Mutational analysis of a minibinder against a Rhodococcus SnoaL-like protein

The target is a SnoaL-like domain-containing protein from Rhodococcus.

Target sequence: MIGTHSITETSLGGDTERFLAFVSPEVVVEEPEFLSYGGKYQGFAGFQELFATLASKFDLAGMTVDRLVVDGDYVCAFGRVPILGGDDLVSFAERSIFENGKVTNFRVYLYDTGDLGVGRDPERLVL

Starting binder sequence: MSKRYVHAMSRAMLIILKDDMDKALRNGDPEERYQDLKDQYDETLEIYDEVKAEIEAEEAAAN

Structure prediction before any mutation:
């Protein structure tokens, strides 16, 4: 089994490695505080911890970007990402700040949390 | 990680780096500064082109 698909190669993925080339080792990622995984994640170790959490909840490969806005060193990406285990999509905006050709800060904003369980239970609201 | 996300971010980076290169010329910055920016631009363009080609191949296969 050694030569087919190493877990290390599969877990890193070429797309993730290419993305990390854009990221500062001093990056801070800010996730909404109301999420179970909300808060700040610092450095590559923090980013990797967050990525593992996101991969357990979302189909990251299925993420799409609807619009990209660039203004100086600020970038806002608007997109959608599927929640694992269903057909629900979460709409998000992500503000990135670039310094010296690398992202130093990401901040995520959610429009619709879907089944992430933030705040109210949708089924209880119907009842 | 989404290929479409990597493509979007690499495109944003190209825009930013092109602006920085233009500013370096206008400001008369040292040639070394301009070349450093161009090297970053060329590296980013390589990623952008690879990911774009992969997306296009996937879309063609998904007919």
């Amino acid at each position: 089994m050694i030569g087919t698909h190493s877990i290390t190669e599969t877990s890193l993925g070429g797309d993730t490695e290419r993305f990390l080339a854009f990221v500062s080792p001093e990056v801070v990622v800010e996730e909404p505080e109301f999420l179970s995984y909300g808060g700040k994640y610092q450095g590559f170790a923090g980013f990797q911890e967050l990525f593992a959490t996101l991969a357990s909840k979302f189909d990251l490969a299925g993420m799409t970007v609807d619009r990209l806005v660039v203004d100086g060193d600020y970038v806002c990406a608007f997109g959608r990402v599927p929640i694992l285990g269903g057909d629900d999509l979460v709409s998000f905006a992500e503000r990135s700040i670039f310094e010296n050709g690398k992202v130093t800060n990401f901040r995520v904003y959610l429009y619709d949390t879907g089944d992430l369980g933030v705040g109210r239970d949708p089924e209880r609201l119907v009842l | 990680m989404s290929k479409r996300y990597v493509h979007a971010m690499s495109r944003a980076m190209l825009i930013i780096l092109k602006d920085d290169m233009d500013k370096a010329l206008r400001n008369g910055d040292p040639e070394e500064r301009y070349q450093d920016l161009k090297d970053q631009y060329d590296e980013t363009l390589e990623i952008y082109d690879e990911v774009k080609a992969e997306i296009e191949a996937e879309e063609a296969a998904a007919n």

None of these binders has been made or assayed, and all structures and binding effects are computed predictions.

Design 1 changes binder Met1 to Tyr, Ala12 to Ile, Met13 to Tyr and Val51 to Trp. On the target, Met1 contacts Asp15, Thr16, Phe19 and Phe51; Ala12 contacts Leu68 and Val75; Met13 contacts Phe22, Phe98 and Gly101; and Val51 contacts Arg18. Relative to the starting binder, the first incumbent, predicted association weakens greatly. No reliable binding mode emerges, possibly because the larger side chains crowd the interface.

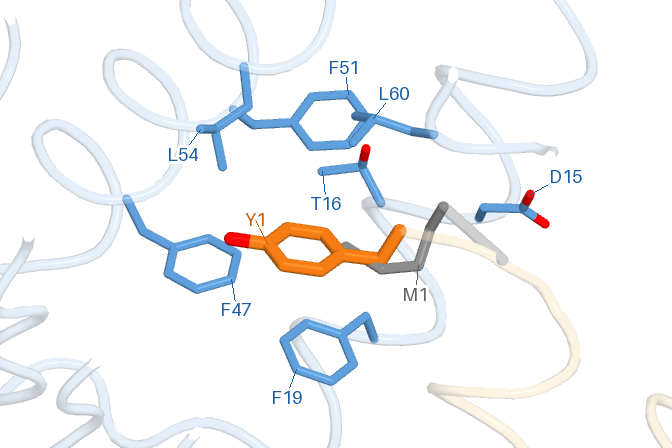
Met1 to Tyr near target Asp15, Thr16, Phe19 and Phe51, with the old side chain gray, the new one orange and target residues blue. These views use one predicted model apiece and draw its polar contacts as dashes; some don't hold up in repeat predictions, and the text doesn't count them.

Design 2 changes Lys3, which forms a salt bridge with target Asp15, to Tyr, and Ile16, which rests against target Val70 and Phe98, to Glu. The pair is predicted to destabilize binding and is dropped. The binder's placement becomes uncertain. Losing an ion pair and putting a carboxylate on a nonpolar patch could both contribute.

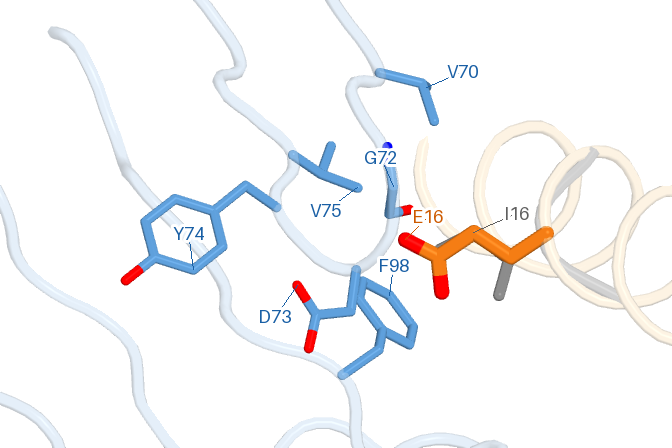
Ile16 to Glu, overlaid on the incumbent's pose, near target Val70, Asp73 and Phe98.

Design 3 changes Met13, which lies against target Phe22, Phe98 and Gly101, to Pro. Predicted binding goes up, and this design becomes the incumbent. Pro13 keeps both phenylalanine contacts. Binder Val6 gains target Phe19, and binder Ala12 replaces Met9 against target Phe98. Proline usually strains a helix, but its compactness may let this one seat better.

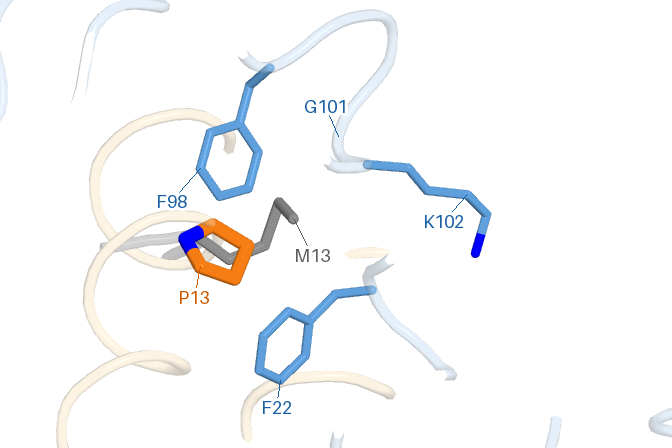
Met13 to Pro near target Phe22, Phe98 and Gly101.

Design 4 changes Met1 to Phe, Ala12 to Val, Ile15 to Leu and Glu54 to His. Met1 sits among target Thr16, Phe19, Phe47 and Phe51, Ala12 meets target Val75 and Phe98, Ile15 meets target Val70, and Glu54 pairs with target Arg18. Modelled binding deteriorates sharply, and the incumbent stands. With no dependable structure, crowding at binder positions 1 and 12 and removal of the salt bridge are only candidate causes.

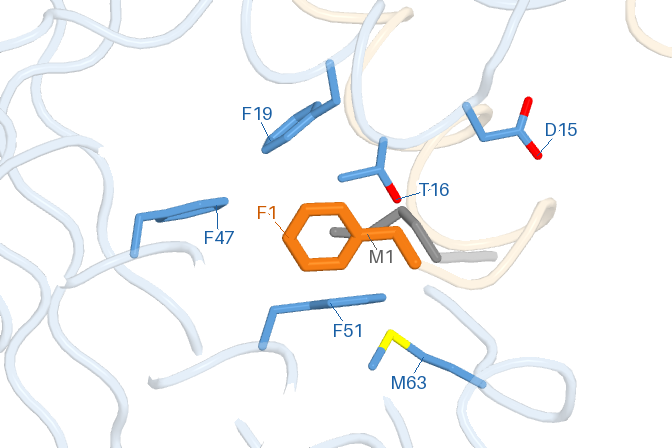
Met1 to Phe near target Phe19, Phe47 and Phe51.

Design 5 changes Ser10 to Ile, Ile47 to Leu, Glu50 to Asn and Glu54 to Tyr. Ser10 touches target Phe22, Ile47 touches target Arg18, and both glutamates form salt bridges with that arginine. Binding is expected to be much weaker than the incumbent's. The complex is poorly defined, perhaps because the arginine loses its acidic partners.

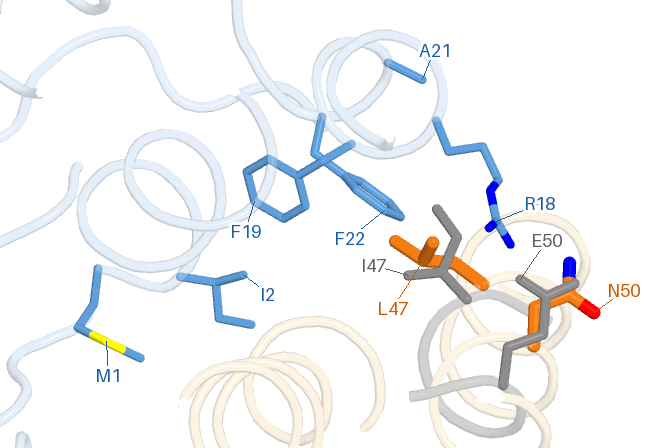
Ile47 to Leu and Glu50 to Asn near target Arg18, Ala21 and Phe22.

Design 6 changes Lys3 to Arg, Gln40 to Asp, Ile47 to Leu and Glu54 to Thr. Lys3 pairs with target Asp15, Gln40 grazes target Asn100 and Gly101, and Ile47 and Glu54 engage target Arg18. The mutations are predicted to leave the binder far less tightly bound and are discarded. Arg3 keeps the salt bridge and Leu47 touches target Arg18 and Phe22, but Asp40 and Thr54 find no lasting partner. Binder Val51 also leaves Arg18, so a poorer hold on that arginine may be part of the cost.

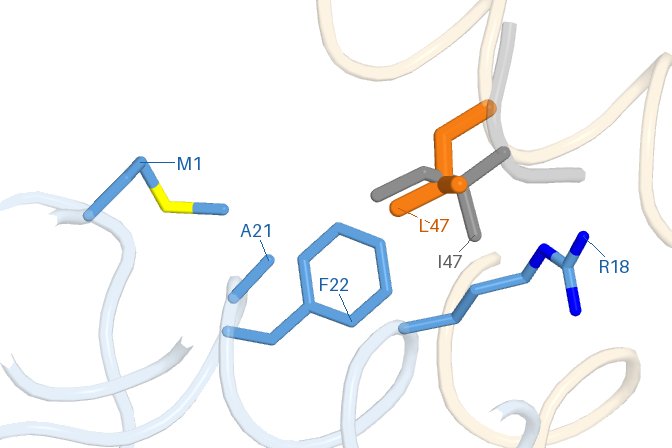
Ile47 to Leu near target Arg18, Ala21 and Phe22.

Design 7 changes Ser2 to Ala and Tyr5 to Phe. Ser2 hydrogen-bonds to the backbone of target Leu60 and Met63, while Tyr5 lies on target Phe19, Met63 and Val65 and hydrogen-bonds to target Glu94. Relative to the incumbent, modelled association weakens greatly. Phe5 keeps the nonpolar contacts but cannot bond to Glu94, and Ala2 merely touches Leu60. The two hydroxyls probably help anchor the binder's N-terminus, although their contributions are not separated.

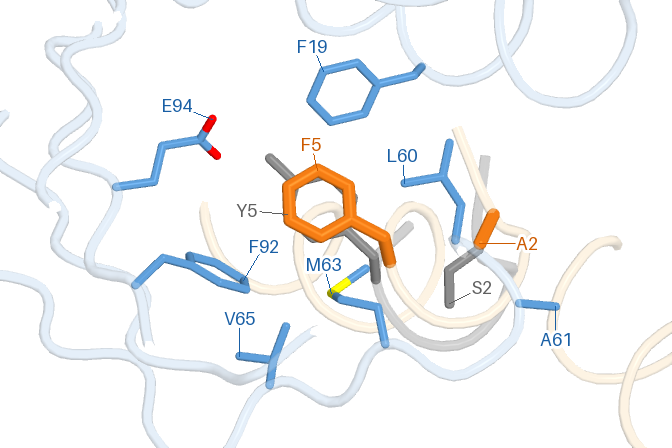
Ser2 to Ala and Tyr5 to Phe near target Leu60, Met63, Val65 and Glu94.

Design 8 changes Ser10, a first-helix residue touching target Phe22, to Leu. The mutation is predicted to be roughly neutral and is not retained. Leu10 touches the same ring. Binder Met1 gains a backbone hydrogen bond to target Thr16 while binder Glu50 loses its salt bridge to target Arg18, changes that may offset each other.

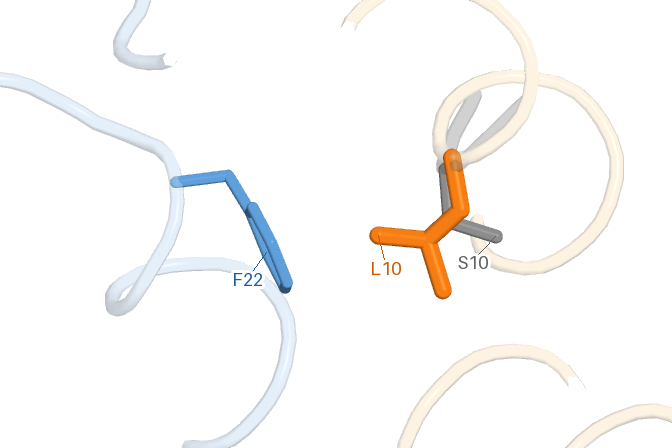
Ser10 to Leu beside target Phe22.

Design 9 changes Met1 to Leu, Val6 to Thr, Ala12 to Phe and Val51 to Leu. Met1 occupies the target's phenylalanine cluster, Val6 meets target Asp15 and Phe19, Ala12 meets target Val75 and Phe98, and Val51 meets target Arg18. Computed binding falls steeply, leaving the incumbent in place. The binder cannot be positioned reliably. As in designs 1 and 4, Met1 is replaced and Ala12 enlarged together, so either or both may be responsible.

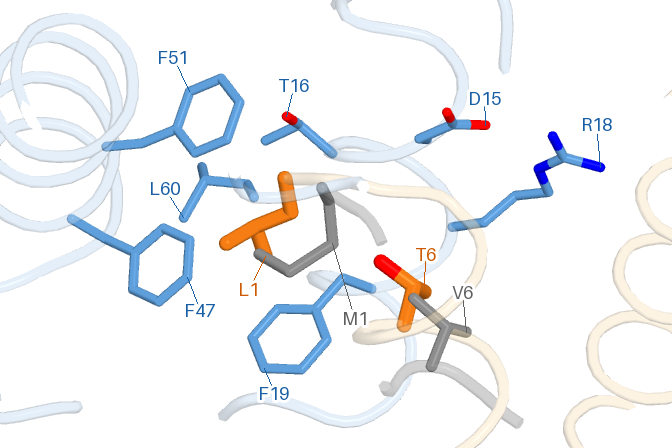
Met1 to Leu and Val6 to Thr near target Asp15, Phe19, Phe47 and Phe51.

Design 10 changes Tyr5, the hydrogen-bond partner of target Glu94, to Lys, and Glu43, which has no persistent target contact, to Gln. Predicted binding deteriorates, and neither mutation is kept. Lys5 forms a salt bridge with Glu94 and still touches target Phe19, Met63 and Val65, but binder Ser2 loses its backbone hydrogen bond to target Leu60. Together with design 7, this suggests that the site prefers a ring and a polar tip combined.

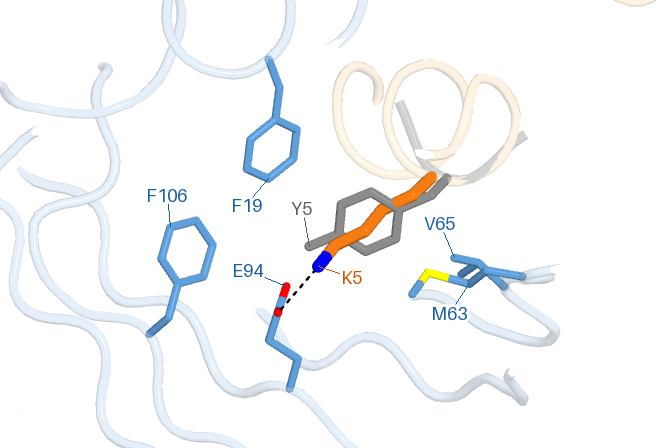
Tyr5 to Lys near target Phe19, Met63, Val65 and Glu94.

Design 11 changes Met9 to Ile, Arg11 to Glu, Pro13 to Ala and Glu43 to Ser. Met9 contacts target Phe19 and Phe22, Arg11 brushes target Leu68, Pro13 contacts target Phe22 and Phe98, and Glu43 has no regular partner. Expected binding is far weaker than the incumbent's. No trustworthy complex is obtained, so poorer coverage of the aromatic surface is only a tentative explanation.

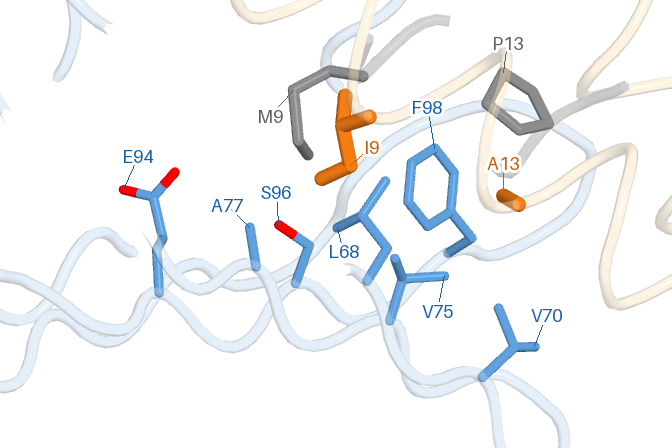
Met9 to Ile and Pro13 to Ala near target Leu68, Val75 and Phe98.

Design 12 changes Pro13, against target Phe22 and Phe98, to Val, and Ile16, against target Val70 and Phe98, to Val. The pair is predicted to tighten binding, and this design becomes the incumbent. Val13 keeps both rings, while Val16 keeps only Phe98. In the second helix, binder Arg33 and Gln40 gain hydrogen bonds to target Asn100, although some first-helix contacts with target Phe19 and Phe98 lapse and binder Asp20 nears the like-charged target Asp73. Valine may keep position 13 compact while restoring a backbone amide hydrogen to the helix.

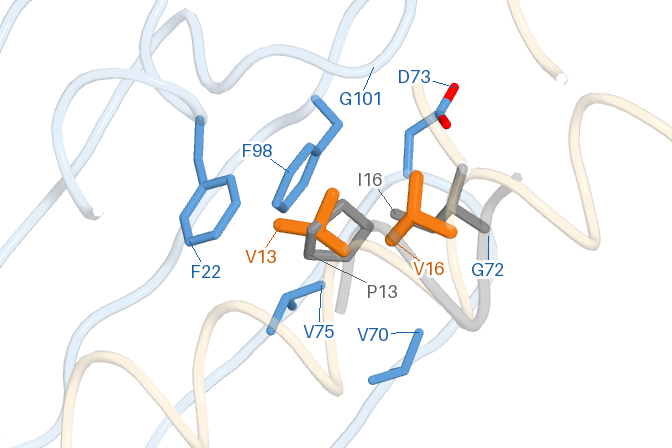
Pro13 to Val and Ile16 to Val near target Phe22, Val70 and Phe98.

Design 13 changes Val6, which touches target Asp15, to Ile, and Gln40, which hydrogen-bonds to the backbone of target Asn100, to Asn. Predicted association weakens relative to the incumbent, which is retained. Ile6 gains no new partner, Asn40 only skims target Gly101, and binder Met1 loses target Thr16. The shorter amide may fail to reach the target loop in this arrangement.

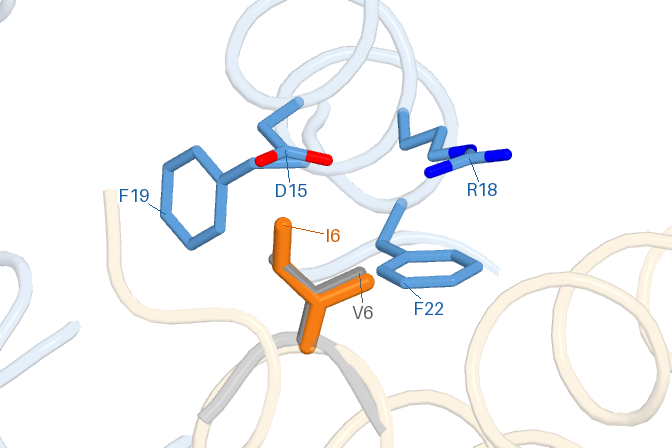
Val6 to Ile near target Asp15, Phe19 and Phe22.

Design 14 again changes Val6 to Ile and Gln40 to Asn, and adds Ser10 to Gly and Glu46 to Lys. Val6 and Gln40 contact target Asp15 and Asn100 respectively, Ser10 touches target Phe22, and Glu46 makes no sustained contact. The set is predicted to stabilize binding, and all four mutations pass into the new incumbent. Ile6 now also reaches target Phe19 and Phe22, binder Met9 regains Phe19, and Asn40 hydrogen-bonds to the backbone of target Gly101. The difference from design 13 lies in Gly10, Lys46 or both. Because Lys46 stays clear of the target and Gly10 hardly meets Phe22, one possibility is that glycine makes room for the helix to settle closer.

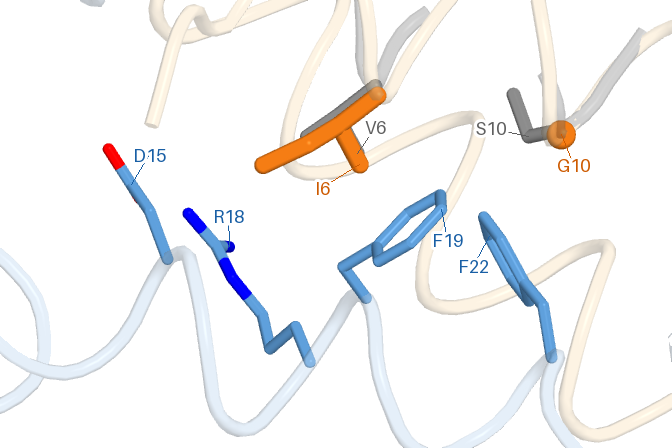
Val6 to Ile and Ser10 to Gly near target Asp15, Phe19 and Phe22.

Design 15 changes Ile47, a second-helix residue against target Arg18 and Phe22, to Leu. Predicted binding goes down, so isoleucine stays. Leu47 keeps both contacts, but binder Thr44 leaves Phe22 and binder Glu50 loses its salt bridge to Arg18. The different branching may displace these neighbors, and may also have contributed in designs 5 and 6.

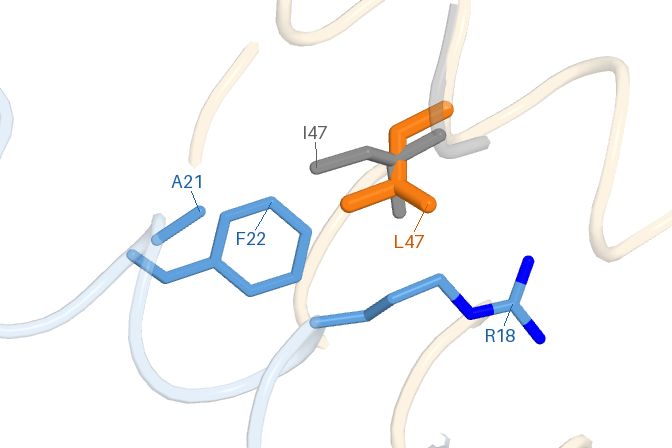
Ile47 to Leu beside target Arg18, Ala21 and Phe22.

Design 16 changes Lys3 to Asn, Val13 to Trp, Asp19 to His and Asn40 to Thr. Lys3 pairs with target Asp15, Val13 contacts target Phe22 and Phe98, Asp19 grazes target Gly72, and Asn40 bonds to target Gly101. Modelled binding deteriorates greatly, and the design is set aside. Trp13 adds contacts with target Phe19 and Val103, but the salt bridge at position 3 and the hydrogen bond at position 40 disappear, and binder Ser2 releases target Met63. The large ring may prop the helix away from its polar anchors.

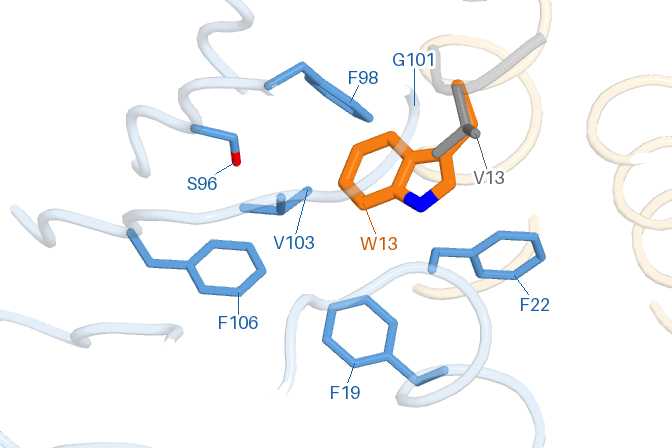
Val13 to Trp near target Phe19, Phe22, Phe98 and Val103.

Design 14 is the best overall and is predicted to bind far better than the starting binder, with a confidently modelled interface. It carries Val6 to Ile, Ser10 to Gly, Met13 to Val, Ile16 to Val, Gln40 to Asn and Glu46 to Lys.

Final binder sequence: MSKRYIHAMGRAVLIVLKDDMDKALRNGDPEERYQDLKDNYDETLKIYDEVKAEIEAEEAAAN

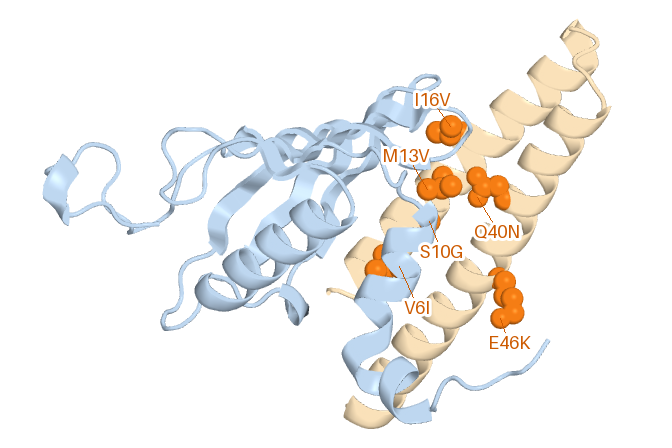
The final complex, with the target pale blue, the binder pale orange and side chains that differ from the start as orange spheres.

The predictions favor a first helix that covers target Phe19, Phe22, Val75 and Phe98 with aliphatic side chains: Ile6, Met9, a small Ala12, and compact Val13 and Val16, with Gly10 alongside. At the N-terminus they favor a flexible Met1 in the phenylalanine cluster, Ser2 bonded to the target backbone, a positive Lys3 opposite target Asp15, and Tyr5 reaching target Glu94. On the second helix they favor Ile47 and acidic residues at positions 50 and 54 around target Arg18, with Arg33 and Asn40 hydrogen-bonding to target Asn100 and Gly101. Leucine at binder position 47 is disfavored on its own. Larger residues at 12, aromatics at 13, an acid at 16 and loss of the polar anchors also appear best avoided, although that evidence comes from combined mutations.